Researcher: The target is 4-hydroxy-tetrahydrodipicolinate reductase from Geobacillus thermodenitrificans: MTIRIVIAGPRGRMGREAVALVQRTDHFELAAVIDRRYDGQNLADIDGFAGIDAPIYTDAVRCFTEVKPDVLIDLTTPEVGKRHAELALRYGVRPVIGTTGFTPEDIERLTELAETNEIGAIIAPNFAVGAVLMMKFARMAAKYFTDVEIIELHHDQKLDAPSGTALKTAQLIAEVRPSKKQGHPDEKETLAGARGAAYDGIPIHSVRLPGFVAHQEVIFGGEGQTLTIRHDSLDRRSFMSGVKLAVETVMHLHTLVYGLEHILE

The starting nanobody, numbered sequentially along its chain, is: EVQLVESGGGLVQAGGSLRLSCAASGSLSSFLRMRWYRQAPGKQRELVASIRSIDLIFYVDSVKGRFTISRDNAENTLYLQMNSLKPEDTAVYYCWDQPKKNLRPRYWGQGTQVTVSS

Predicted complex (target, then binder):
């Protein structure tokens, strides 16, 4: 069975990767794209998309009603992703959304909409399967190793620290380990910040250098051993296996799932 | 199948606190979301709070700031901490869950009575 897919924002960095994913996946069909420009044109006529036959719509409602796709992929922006998630569900289209900014109220409303229409929705702030597994494994390890530090490494254009992945990892660890202050009680930071930032006593160290993309190590210490769980995202393609899994999975859902971890076994 | 058993209800004066517990026969990490509902005499059952994760917790406006929902996977228990209780919070409180597997079944507890006196 071929899954008919609409991609929002095909010219964006993640959108280009999503288009490529659909083109190389035998059971996926690119039925249309939604873009702010080029209404009524074909994606094949846009620079960088030669040979990729899909109509361009500037209006999501018209796209959904005329195309009647199975799935929408939206990896664009928080405001656009939220609007497209609601519109897709109202028109019987299964959203796979990779943006942030959804409030608990948004999630409750979208869940009710999905369940009323008996279709699936997946919203995930992180589609890198390896990163999601790293966080899952770190939570498991924290039951047995109570001493842990996190090193996250990103390109030098990232505006925030620590990364969302590092903070989420620390939050998951804190769910299963007792709060504690790590290190020798009398230790001294001779240079402020040398022991990193702390989340519930878990040190987080943020590295920013050109040449990196997105990387994280979770390092556990114990008697006579250490355990390191590391994920390296080498480029945006690292998210595409998670997007592919989400598209396949959403076809069999009748509710909203938030977070890729809930579809990984 | 999953069995849910609520406890911690009782009689309390207005302004007081209670902590409700819901013991689950399955692991709490096996659930997509869990909720507390309540039903006052002569009224329809209403949502009180919903949790998917520590970062995704929803409260209805009437309890926001007074009630806290939480999970303890080590004790396999869902909690509802109820502070600054009012007579209008009087109801039977029900635990509810949606399991990760299959995603269609919904499970209810038997309920626990909360009575808030003036």
């Amino acid at each position: 069975m071929t899954i008919r897919i609409v991609i929002a924002g095909p010219r964006g960095r993640m959108g280009r990767e999503a288009v490529a994913l659909v083109q190389r996946t035998d059971h996926f069909e690119l039925a249309a794209v939604i873009d702010r420009r080029y209404d009524g044109q074909n994606l094949a006529d846009i620079d960088g998309f030669a040979g990729i036959d899909a109509p361009i719509y500037t209006d999501a409602v018209r796209c959904f009603t005329e195309v009647k796709p199975d799935v929408l992929i939206d990896l664009t922006t928080p405001e656009v992703g939220k609007r497209h998630a609601e519109l897709a569900l109202r028109y019987g289209v299964r959203p796979v959304i990779g943006t942030t900014g959804f409030t608990p109220e948004d999630i409750e409303r979208l869940t009710e909409l999905a369940e009323t229409n008996e279709i699936g929705a997946i919203i995930a702030p992180n589609f890198a399967v390896g990163a999601v597994l790293m966080m899952k494994f770190a939570r498991m390890a924290a039951k047995y190793f109570t001493d842990v530090e996190i090193i996250e490494l990103h390109h030098d254009q990232k505006l925030d620290a620590p990364s969302g992945t590092a903070l989420k990892t620390a939050q998951l660890i804190a769910e299963v380990r007792p709060s504690k202050k790590q290190g020798h009680p009398d230790e001294k930071e001779t240079l402020a910040g040398a022991r990193g930032a702390a989340y519930d006593g878990i040190p987080i160290h943020s590295v920013r250098l050109p040449g990196f993309v997105a990387h994280q190590e979770v390092i556990f210490g114990g008697e006579g051993q250490t355990l390191t769980i590391r994920h390296d995202s080498l480029d945006r393609r690292s998210f595409m296996s998670g997007v592919k899994l989400a598209v396949e999975t959403v076809m069999h859902l009748h509710t909203l799932v938030y977070g890729l971890e809930h579809i990984l076994e | 199948e999953v069995q849910l058993v609520e406890s911690g209800g009782g009689l309390v004066q207005a302004g007081g606190s209670l902590r409700l517990s819901c013991a689950a026969s399955g692991s709490l990490s096996s659930f997509l979301r869990m909720r507390w509902y309540r039903q006052a005499p002569g009224k329809q059952r209403e949502l009180v709070a919903s949790i998917r994760s520590i970062d995704l917790i929803f409260y209805v406006d009437s309890v926001k700031g007074r009630f806290t929902i939480s999970r303890d996977n080590a004790e396999n228990t869902l909690y509802l901490q109820m502070n600054s209780l009012k007579p209008e919070d009087t109801a039977v409180y029900y635990c509810w869950d949606q399991p990760k597997k299959n995603l269609r079944p919904r499970y209810w507890g038997q309920g626990t009575q909360v009575t808030v006196s003036s």

Modeller: All structures and effects on binding discussed here are computed predictions, not measurements.

Researcher: What happens with lysine in place of Arg52 and proline in place of Leu56, both in the binder's CDR2?

Modeller: The pair is predicted to be strongly deleterious. Arg52 touches target Ile107 and hydrogen-bonds to Thr111 and the Leu256 backbone, while binder Leu56 rests against target Pro104, Ile107 and Tyr258. The variant cannot be placed reliably, and neither edit can be blamed alone.

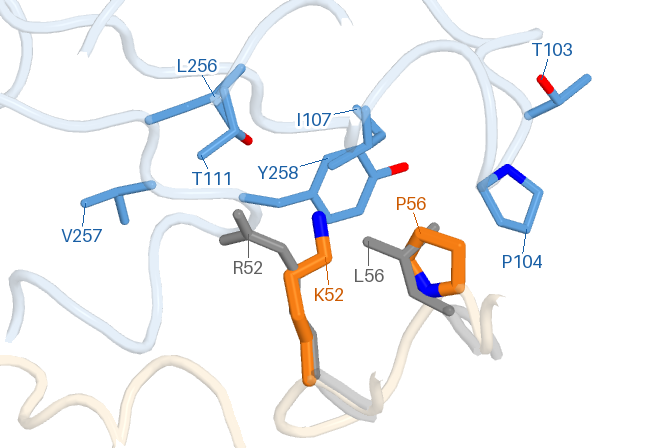
Lysine in place of Arg52 and proline in place of Leu56, overlaid on the earlier pose near Ile107, Thr111 and Tyr258, with old side chains gray, new ones orange and target residues blue. Dashes in these pictures mark polar contacts in a single prediction; the discussion ignores those that don't recur across predictions.

Researcher: And lysine in place of Phe58, in the same loop?

Modeller: That is expected to hurt badly. The ring lies against target Pro104, Glu105 and Glu108, and no dependable binding position emerges without it. A positive charge apparently cannot replace that broad surface, even beside two glutamates.

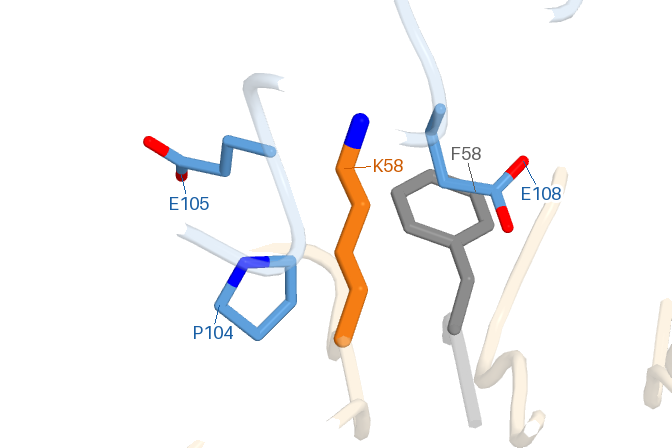
Lysine in place of Phe58, beside target Pro104, Glu105 and Glu108.

Researcher: What about tyrosine in place of Asp55 in CDR2?

Modeller: It is predicted to be neutral, so Asp55 stays. A salt bridge to target Lys168 gives way to contact with Gln171, perhaps an even trade.

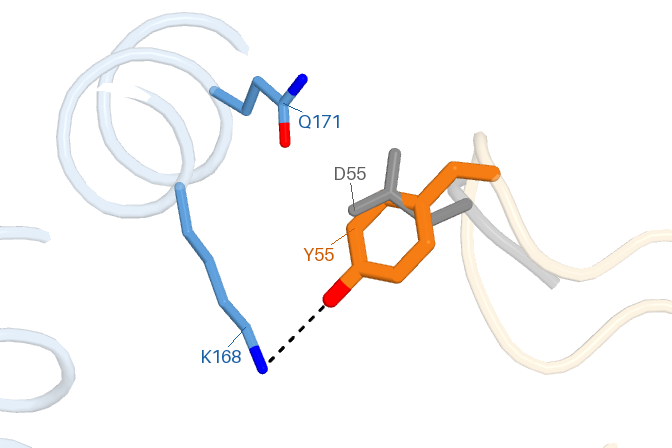
Tyrosine in place of Asp55, near target Lys168 and Gln171.

Researcher: How does methionine in place of the binder's Leu56 fare?

Modeller: The predicted effect is positive, and this becomes the working design. Methionine keeps leucine's contacts with target Pro104, Ile107 and Tyr258, and binder Ile54 now reaches target Gln171. A flexible, unbranched chain may fit this hydrophobic patch more comfortably.

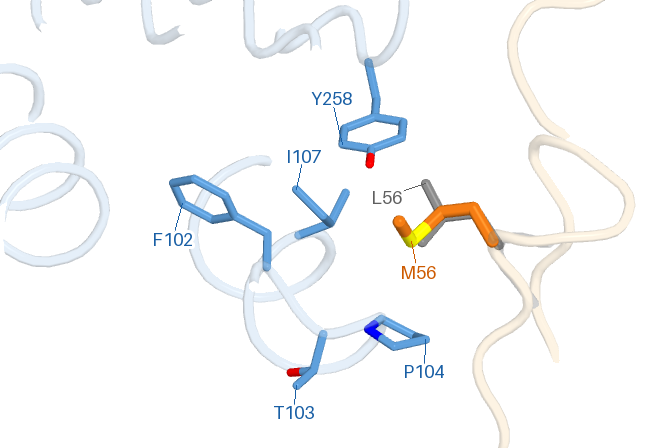
Methionine in place of Leu56, beside target Pro104, Ile107 and Tyr258.

Researcher: In CDR1, what does phenylalanine in place of Leu32 do?

Modeller: The predicted effect is negligible, and leucine remains. Both residues touch target Val257 and His262. The ring adds Thr255, but binder Lys100 loses target His262, which may offset the gain.

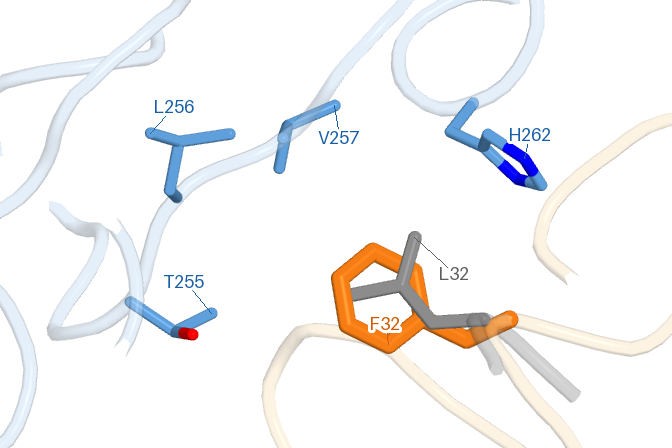
Phenylalanine in place of Leu32, near target Thr255, Val257 and His262.

Researcher: And valine in place of Ile54 in CDR2?

Modeller: This edit is predicted to be neutral and is not kept. Either side chain meets target Gln171, so isoleucine's extra carbon seems dispensable.

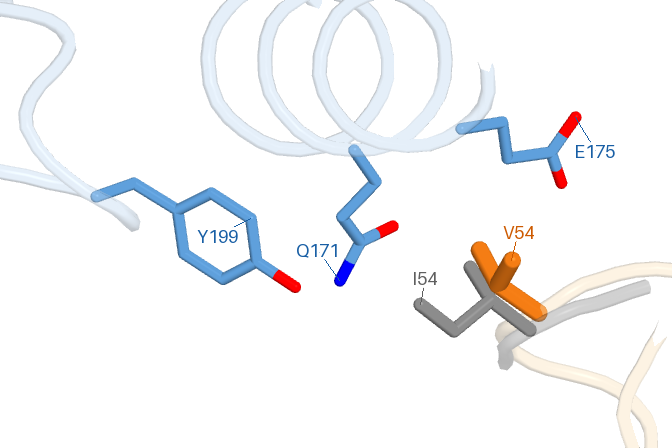
Valine in place of Ile54, near target Gln171 and Glu175.

Researcher: What comes of phenylalanine in place of Ser29 in CDR1?

Modeller: It is expected to hurt, so serine stays. Neither residue touches the target consistently. Binder Leu103 shifts from target Thr255 to Leu253, but that does not clearly explain the result.

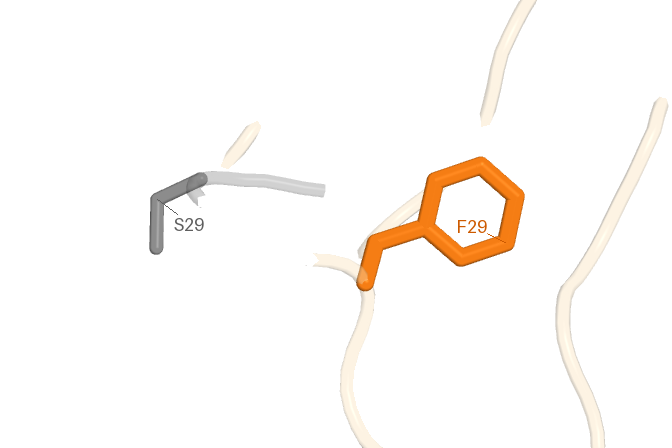
Phenylalanine in place of Ser29, with the old binder overlaid on the new pose and no target residue close enough to draw.

Researcher: What about proline in place of the binder's Leu32?

Modeller: The predicted effect is strongly negative. Proline loses target Val257 and only grazes His262. In CDR3, Arg104 loses target Glu118 and His254, and binder Arg106 loses its salt bridge to target Glu115. Proline's constrained backbone may distort CDR1 and disturb the neighbouring loop.

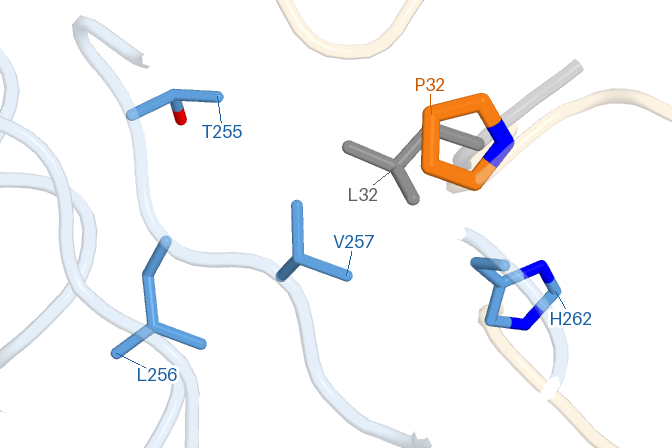
Proline in place of Leu32, near target Val257 and His262.

Researcher: And lysine in place of Arg33, next along CDR1?

Modeller: That is predicted to be deleterious. In the working design, arginine forms salt bridges with target Glu108 and Glu115, whereas lysine keeps only Glu115. Arginine's longer reach and broad guanidinium group probably matter beyond charge alone.

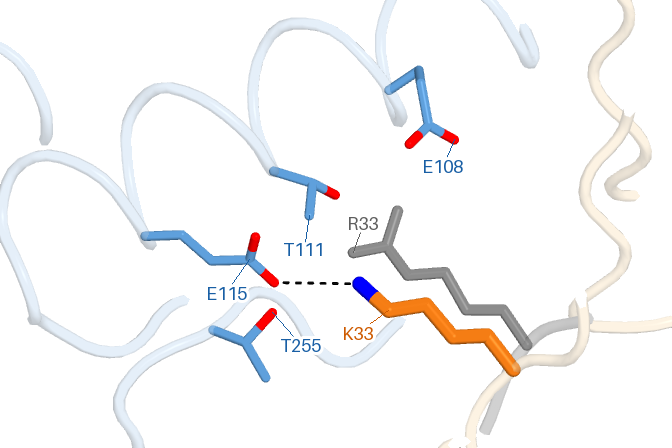
Lysine in place of Arg33, near target Glu108 and Glu115.

Researcher: How about phenylalanine in place of the binder's Met56?

Modeller: It is expected to hurt, and methionine remains. The ring retains target Pro104, Ile107 and Tyr258 and even adds Thr103, so lost contacts are not the explanation. Its rigid bulk may fit less well.

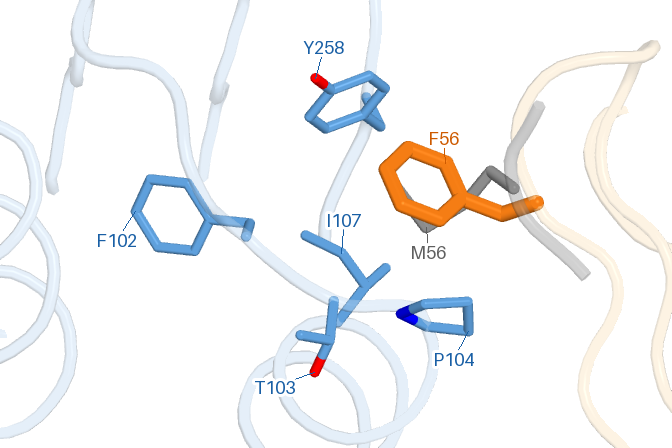
Phenylalanine in place of Met56, beside target Thr103, Pro104, Ile107 and Tyr258.

Researcher: What if aspartate in place of Leu32 in CDR1 accompanies serine in place of Ile57 in CDR2?

Modeller: Together they are predicted to be strongly deleterious. Asp32 loses target Val257 and scarcely reaches His262, while binder position 57 only brushes target Pro104 either way. Binder Ser50, Asp55 and Arg104 also lose polar links to target Glu108, Lys168 and Glu118, respectively. Placing a charge at a hydrophobic contact is a plausible cause, but this trial cannot separate the edits.

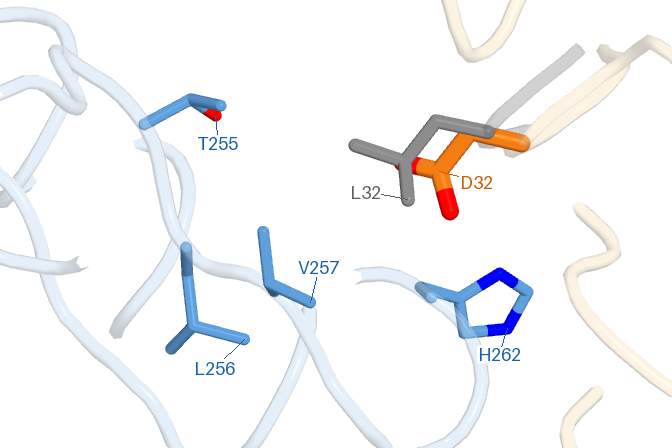
Aspartate in place of Leu32, near target Val257 and His262.

Researcher: And the binder with phenylalanine in place of Leu32 plus histidine in place of Arg52?

Modeller: The pair is predicted to be beneficial, and both enter the working design. Phe32 again adds target Thr255. His52 trades arginine's contacts with target Ile107, Thr111 and Leu256 for Val257, Tyr258 and His262, hydrogen-bonding to the Tyr258 backbone and, through its own backbone, to His262. Binder Arg33 gains hydrogen bonds to target Thr255 and the Leu256 backbone, and framework Leu47 meets target Glu108, though CDR3 loses some contact.

Since Phe32 alone is predicted to be neutral, the gain seems to need histidine, either by itself or with the ring. Its shorter side chain may leave room for Arg33.

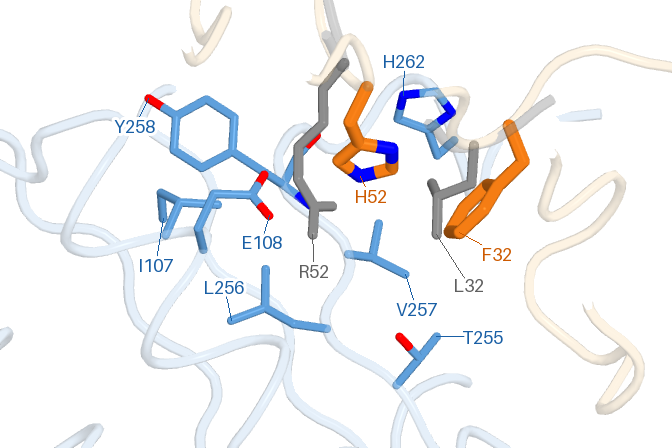
Histidine in place of Arg52 and phenylalanine in place of Leu32, near target Thr255, Val257, Tyr258 and His262.

Researcher: What about serine in place of Arg33 with phenylalanine in place of Met56 on that binder?

Modeller: They are expected to hurt severely, and the variant has no reliable placement. Serine is too short and uncharged to reproduce arginine's links to target Glu115, Thr255 and Leu256. Phe56, already unfavorable on an earlier working design, changes the side chain facing target Thr103, Pro104, Ile107 and Tyr258. Both edits may contribute.

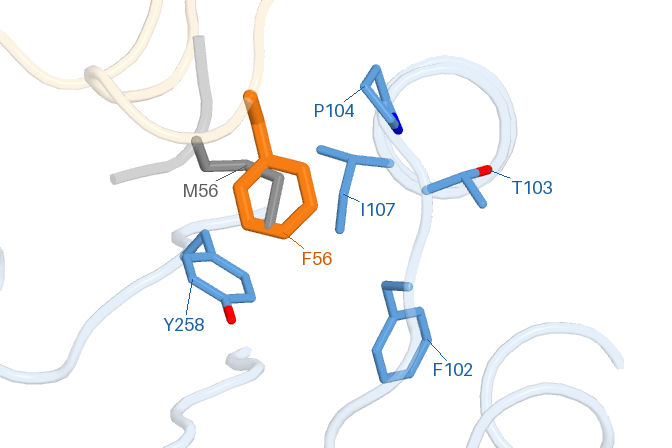
Phenylalanine in place of Met56, near target Pro104, Ile107 and Tyr258.

Researcher: How does phenylalanine in place of Ser29 fare on the current working design?

Modeller: Here it is expected to help, and it is carried forward. Position 29 still makes no lasting target contact. Binder His52 gains contact with target Ile107 and Glu108, including a hydrogen bond to the latter, while leaving Tyr258 and keeping only its backbone bond to His262. An indirect effect on loop shape is possible, but the contacts do not settle why the outcome reverses.

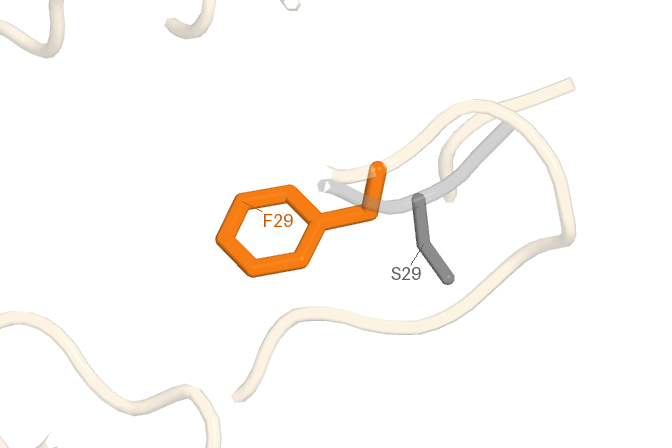
Phenylalanine in place of Ser29, with no target residue close enough to draw.

Researcher: And glutamine in place of Ser53 in CDR2?

Modeller: The predicted effect is strongly negative. Serine's hydrogen bond to target Glu261 is replaced by contact with Tyr258 and a bond to its backbone, and binder His52 no longer rests against target Glu108. The longer chain may displace the loop, outweighing new CDR3 contacts and the relief of some like-charge pairings.

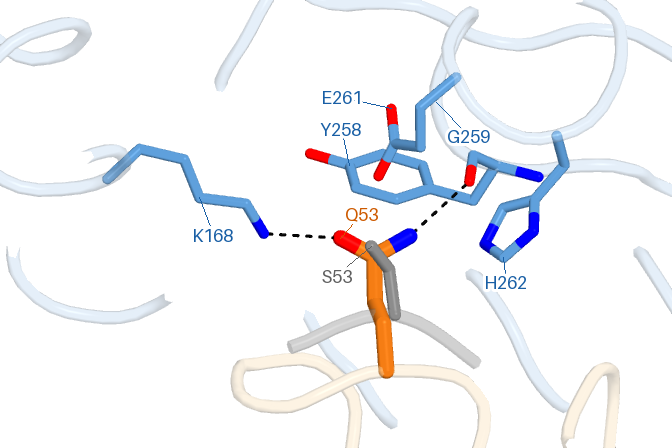
Glutamine in place of Ser53, near target Tyr258 and Glu261.

Researcher: Which design comes out best overall?

Modeller: The one carrying Phe29, Phe32, His52 and Met56. Together these edits are predicted to be strongly beneficial relative to the start, and the interface is modelled with confidence. Its sequence is: EVQLVESGGGLVQAGGSLRLSCAASGSLFSFFRMRWYRQAPGKQRELVASIHSIDMIFYVDSVKGRFTISRDNAENTLYLQMNSLKPEDTAVYYCWDQPKKNLRPRYWGQGTQVTVSS

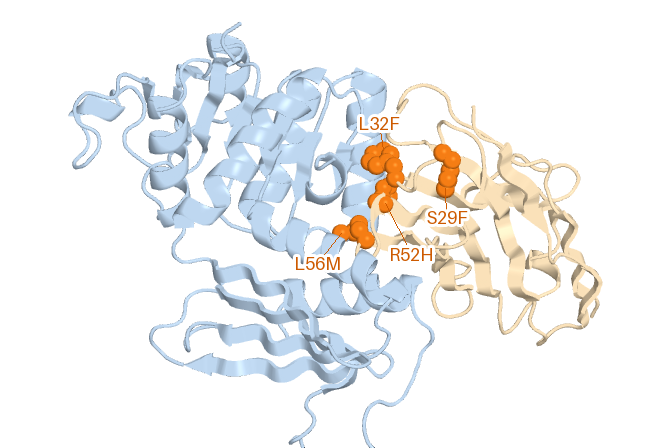
The final complex, with the target pale blue, the binder pale orange and the changed side chains as orange spheres.

Researcher: What does this target want from a binder?

Modeller: The predictions favor hydrophobic contacts surrounded by polar links. Binder position 32 suits leucine or phenylalanine against target Val257 and His262. Position 56 prefers methionine to leucine or phenylalanine against target Pro104, Ile107 and Tyr258, and binder Phe58 supplies a ring along the target helix bearing Glu105 and Glu108.

They also favor arginine at binder position 33, reaching target Glu115, and a small serine at 53, bonding to target Glu261. Histidine at binder position 52 does well alongside Phe32, and Phe29 is favored only with that pair present. Binder Arg35, Lys64, Arg71 and Arg106 pair with target glutamates, though no trial tests them.

The predictions argue against lysine at 33 or 58, proline at 32, glutamine at 53 and phenylalanine at 56. Aspartate at 32 and proline at 56 are suspect too, but appear only in paired edits.